Nanobody substitutions at the interface with a lipocalin-like domain

The target is a lipocalin-like domain-containing protein from Rhodospirillales.

Target sequence: MTGKAHPMLGKWQITSMDLWDGAFIDLLGPGYIRFDADGGGEFAFGAVQGGLDCGFASHSIDFTWEGSDEMDPARCDDDAQLEEDGTITGEIRSHRGDEASFTTRRW

Starting nanobody, numbered sequentially along the chain: QLQLVESGGGLVQAGGSMRLSCAASGFSTGAMMGWHRQAPGKQRELVAKIADEFTIYDDSVKGRFTISRDNTKNTVYLQMNSLKVEDTAVYYCAAVQSVRGELPLYWGQGTQVTVSS

Co-folded model of the target and the binder:
Amino acid sequence: MTGKAHPMLGKWQITSMDLWDGAFIDLLGPGYIRFDADGGGEFAFGAVQGGLDCGFASHSIDFTWEGSDEMDPARCDDDAQLEEDGTITGEIRSHRGDEASFTTRRW
Amino acid sequence: QLQLVESGGGLVQAGGSMRLSCAASGFSTGAMMGWHRQAPGKQRELVAKIADEFTIYDDSVKGRFTISRDNTKNTVYLQMNSLKVEDTAVYYCAAVQSVRGELPLYWGQGTQVTVSS
């Protein structure tokens, strides 16, 4: 039986966030999140970036991430889900308490 | 005063290697820094960035380029291996430094990298 690729795998451009505008999202390069088949991944937007450790469900991913928020180490648990229109939405919570929703499109 | 100074560029044959350096005077250790490049007639694009110990690469250079940092010298490096003609560009060091709750972006003057076939 060949494995089916999870529909959320690959690289996704962050197109909007509720707390930050596009200039911040793309501060030092285009904002994105990537989910890898081995359960890894990464994201970057603004001054935040992290590596992922993913748990897959049929149309969602829960993940822990570890990385940096500006110059500070950061770690949190967050989630993302695949929407009917083919976009991914989710939330990223910083260790400073900010919760930002995000919306993506396939890179 | 905050200053970024690139060095290490030059001419190299395709398949070769080159290391760029960026000395970051006045920036906090661990500041988010990166390398961008601009080929003639093209827009400046991200090549790699580093914040703390975490690194991000453009897909076109992943596996060939490595960004690293020496905090004792406050210097960021870009090791470029398996160079291709399309890597020819001016390479710019960039850094973000938090100043009173804002995140201004600083640029170096750039260093030319030319890859000949």

Every structure and every effect on binding described here comes from computation, not experiment.

Trial 1. The binder receives M32P in CDR1, and predicted binding is improved. The starting nanobody cannot be placed reliably on the target, whereas the variant docks with its proline against target E70. A compact side chain probably fits here better than a long, flexible methionine. This variant becomes the working design.

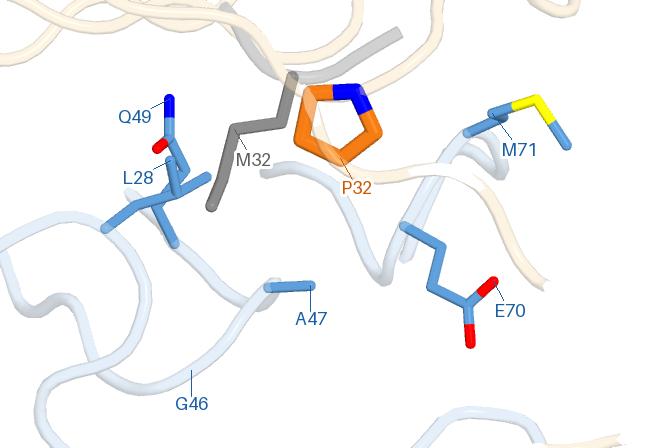
M32P beside target L28, Q49, E70 and M71, with the old side chain gray, the new one orange and target residues blue. Here and below, any dashes link polar atoms that lie close in one sampled model; the text follows the consensus of the predictions, so the two can differ.

Trial 2. With P32E at the same position, computed binding goes down sharply. Proline rests against target E70, but the glutamate variant has no dependable docking geometry. Repulsion between two carboxylates is a plausible cause, and proline stays.

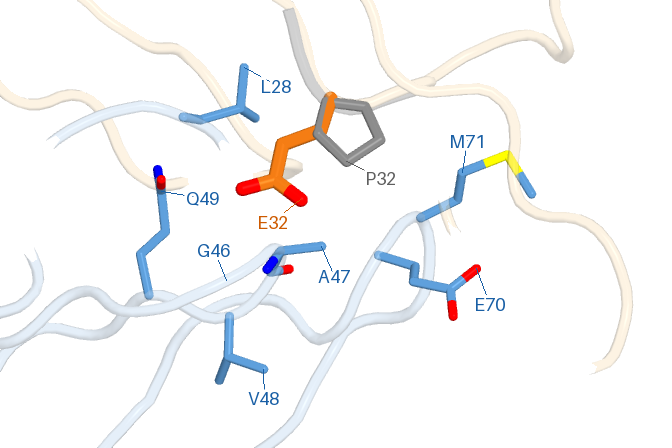
P32E laid onto the earlier design's pose, near target L28, Q49, E70 and M71.

Trial 3. F54T, in CDR2, is expected to reduce affinity greatly. The phenylalanine lies against target Q49, G50, E66 and G67, and its backbone hydrogen-bonds to Q49. With threonine the binding mode becomes uncertain, perhaps because a short, branched side chain cannot cover this surface.

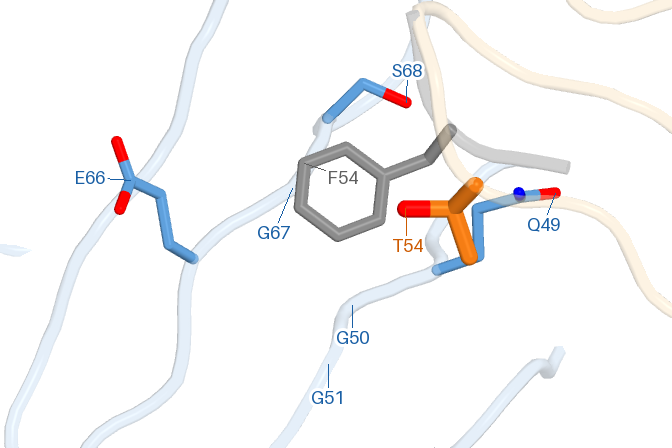
F54T with target Q49, G50, E66 and G67.

Trial 4. G30I in CDR1 is combined with I50V in CDR2, and the modelled interface deteriorates. Binder G30 only grazes target E70 and M71, as binder I50 does target Q49. The variant has no reliable placement, and this trial alone cannot apportion the loss.

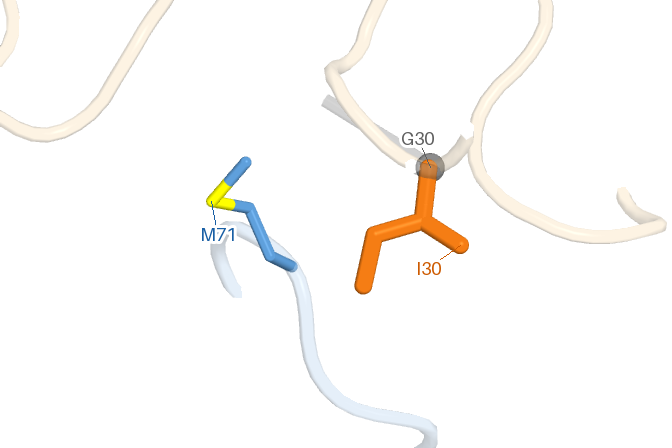
G30I, one of the two substitutions, beside target M71.

Trial 5. When G30I is made alone, predicted binding is again reduced. The glycine's faint contacts with target E70 and M71 give way to an ill-defined complex, so I50V is not needed to produce a loss. CDR1 may need the small size or backbone freedom of glycine, which is retained.

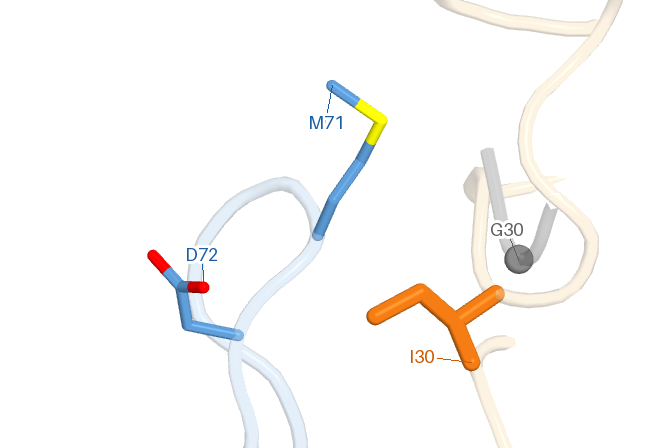
G30I with target M71 and D72.

Trial 6. A51F in CDR2 makes the modelled interface deteriorate severely. Alanine's methyl group sits against target Q49, while no convincing complex emerges with phenylalanine. The space is probably too tight for an aromatic ring.

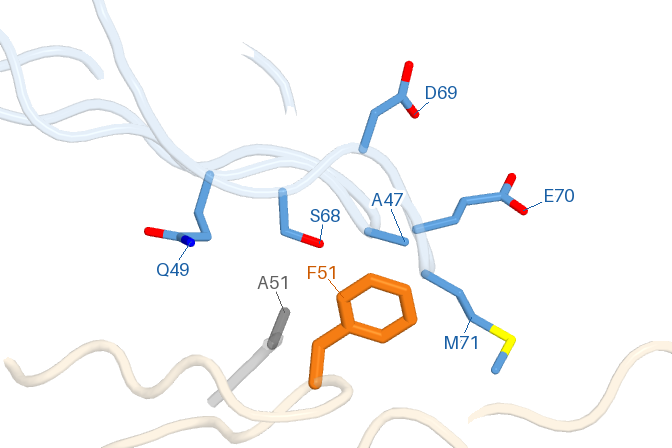
A51F among target A47, Q49, S68 and E70.

Trial 7. T29S in CDR1 leaves predicted binding essentially unchanged. Either residue merely brushes target M71, suggesting that threonine's methyl group adds little. Binder A51 loses its packing against target Q49 at no evident cost. The working design keeps threonine.

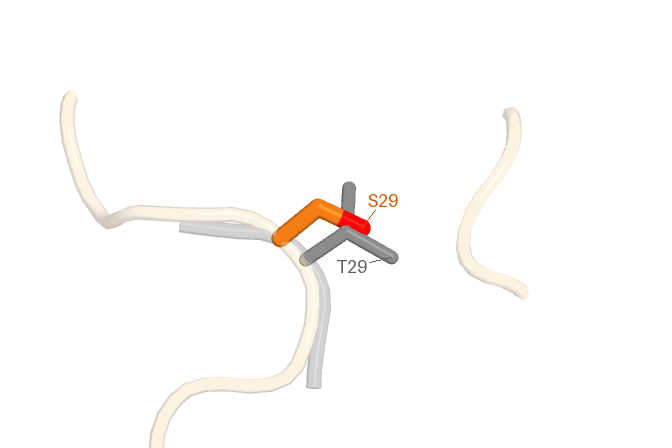
T29S, with no target residue close enough to be drawn.

Trial 8. With D52L in CDR2, computed binding goes up. Aspartate hardly reaches target S68 and P73, whereas leucine settles against both, as well as M71 and D72. A nonpolar side chain probably suits the methionine and proline, and it removes a negative charge beside an acidic loop. Although binder A51 eases away from target Q49, D52L joins the working design.

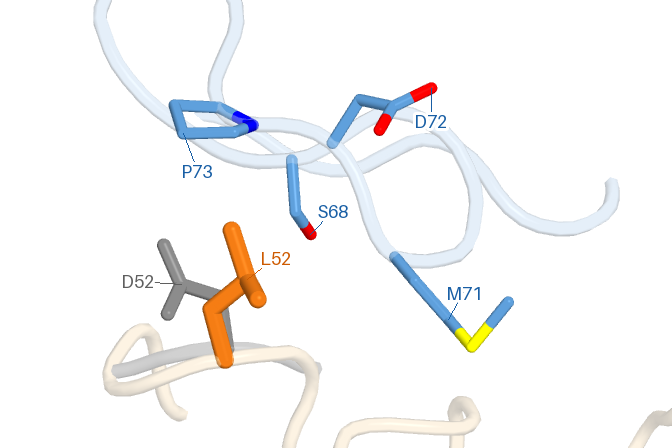
D52L with target S68, M71, D72 and P73.

Trial 9. After P32V in CDR1, predicted binding is about the same. Proline's contact with target E70 is exchanged for a valine contact with target L28. Elsewhere, binder A51 and Q97 gain packing on target Q49 and M71, respectively, while binder S28 loses it on M71 and binder L52 on M71 and D72. These shifts appear to balance, so compactness may matter more than the proline ring itself. Proline is kept.

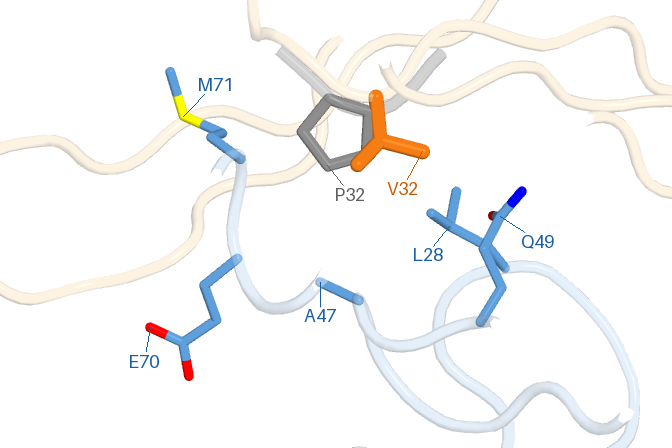
P32V near target L28, Q49, E70 and M71.

Trial 10. Pairing G30Y in CDR1 with A51H in CDR2 is expected to reduce affinity substantially. Binder G30 lightly touches target E70 and M71, and binder A51 skims Q49, S68 and E70. With two rings in their place, the nanobody finds no clear orientation. Crowding would agree with the earlier single substitutions at both sites, though the share of each is unknown.

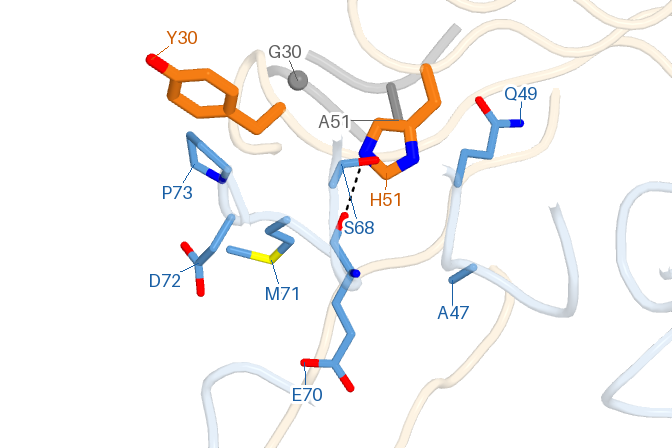
G30Y and A51H with target Q49, S68, E70 and M71.

Trial 11. I56Y in CDR2 sends computed binding far down. Isoleucine lies against Y32 and Q49 on the target's strands, but the tyrosine variant cannot be docked with confidence. Its longer, rigid side chain may not fit where the aliphatic one does.

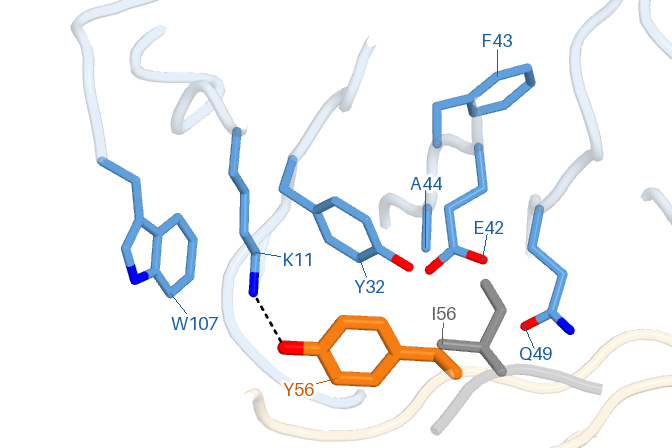
I56Y near target Y32, E42, A44 and Q49.

Trial 12. L105V in CDR3 makes no appreciable difference to predicted binding. Both side chains contact target L27 and L28, so this hydrophobic patch seems to accept either size. Leucine remains in the working design.

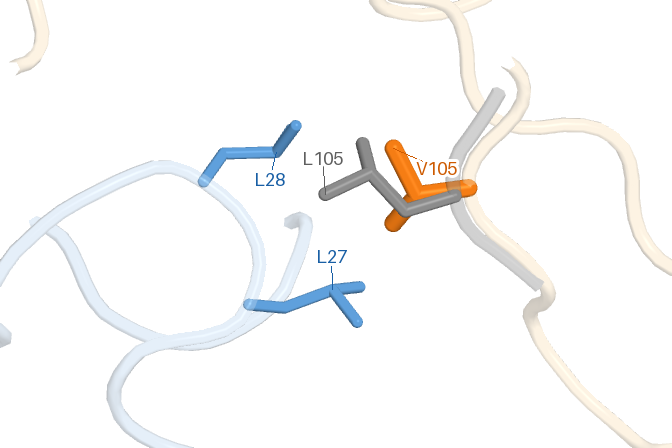
L105V with target L27 and L28.

Trial 13. K49E in CDR2 comes together with S98T in CDR3, and predicted binding is strongly reduced. Beforehand, binder K49 lies lightly against target L28, A44, G46 and Q49, and binder S98 just reaches target E70. Afterwards, no binding mode is well defined. Charge reversal near an acidic surface is a reasonable suspect, but neither substitution is tested alone.

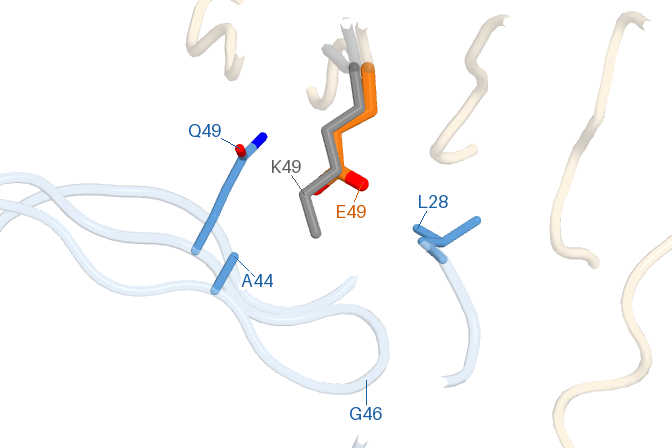
Binder K49E beside target L28, A44, G46 and Q49.

Trial 14. F54M in CDR2 comes together with S98R in CDR3, and the modelled interface improves. Methionine preserves the backbone hydrogen bond to target Q49 and shifts the packing from target E66 and G67 to Q49 and G50. Arginine forms a salt bridge with target E70, which serine scarcely reaches. Binder A51 regains its packing on target Q49, while binder L105 loses that on target L28. The charge pair is an attractive explanation, but the gain cannot be assigned to either substitution. Both enter the working design.

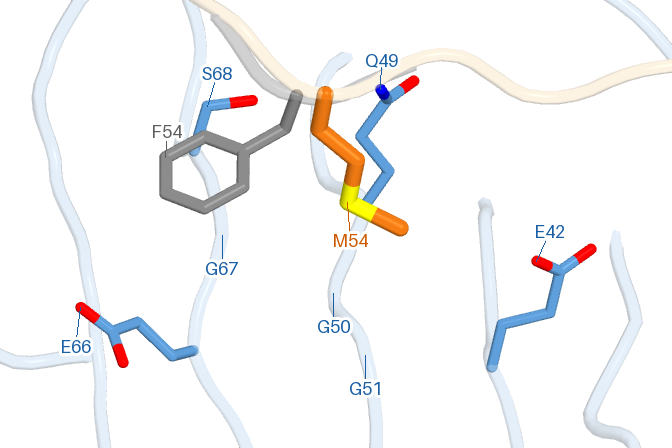
F54M with target Q49, G50, E66 and G67.

Trial 15. With S28D in CDR1 and I56E in CDR2, computed binding goes down steeply. Binder residue 28 still contacts target M71, and residue 56 keeps target Y32 but loses Q49. Binder A51 also loses its packing on Q49, and two hydrogen bonds disappear: binder M54 to target Q49, and binder K49 to the backbone of target L28. New packing of binder M54 on target G67 and binder R98 on target E70 does not compensate. Two added carboxylates probably suit this acidic target poorly, though their effects are not separated.

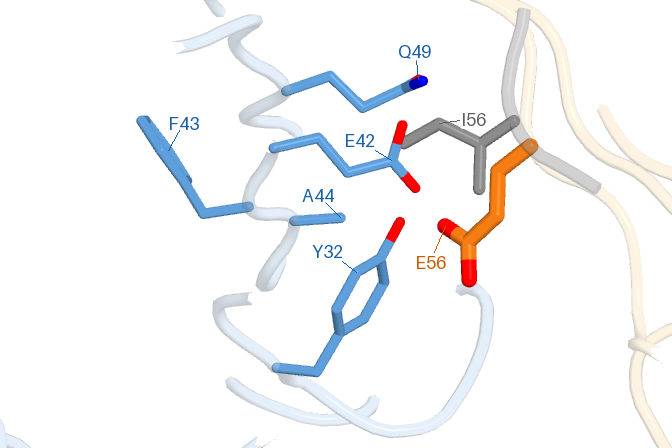
I56E near target Y32, E42, A44 and Q49.

Trial 16. L52F in CDR2 is expected to reduce affinity by a wide margin. Leucine contacts target S68, M71 and P73, whereas phenylalanine retains only P73. Hydrophobicity alone seems insufficient, and the flat ring presumably follows the loop's contour less well. Leucine stays.

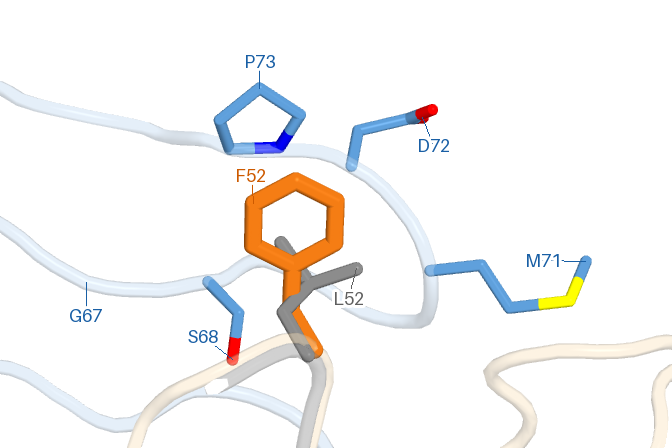
L52F with target S68, M71, D72 and P73.

The best design is that of trial 14, carrying M32P, D52L, F54M and S98R. Its predicted binding is greatly improved over the start, and its interface is modelled with moderate confidence.

Final sequence: QLQLVESGGGLVQAGGSMRLSCAASGFSTGAPMGWHRQAPGKQRELVAKIALEMTIYDDSVKGRFTISRDNTKNTVYLQMNSLKVEDTAVYYCAAVQRVRGELPLYWGQGTQVTVSS

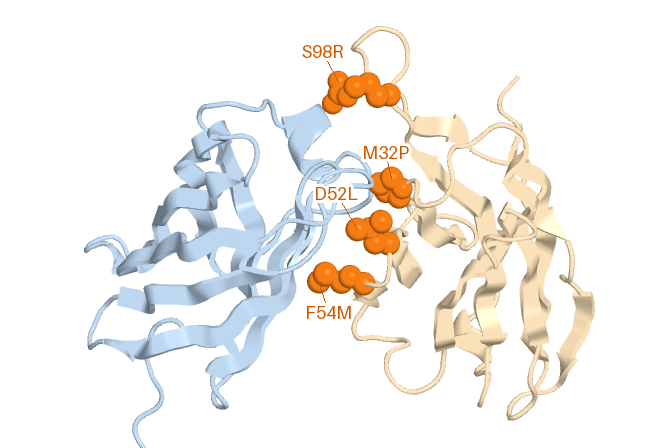
The whole final complex, with the target pale blue, the binder pale orange and side chains that differ from the start as orange spheres.

The predictions favor a binder that closely fits the target's acidic stretch from S68 to P73. This calls for a compact, uncharged proline or valine at binder position 32, and leucine rather than aspartate or phenylalanine at 52. Binder S28 adds contact with target M71. Arginine at 98, paired with target E70, is favored in combination with methionine at 54.

Around target Q49, the models prefer alanine at binder position 51, a sizeable nonpolar side chain at 54 and isoleucine at 56. Binder V96 and L103 supply hydrophobic contact with the target's F24 and L27 patch, framework L46 meets target G29, and binder K49 hydrogen-bonds to the backbone of target L28. Conservative substitutions are tolerated at binder positions 29 and 105. The predictions argue against bulk at 30 and 51, threonine at 54, tyrosine at 56 and added negative charge, most clearly at 32 and, from paired substitutions only, at 28, 49 or 56.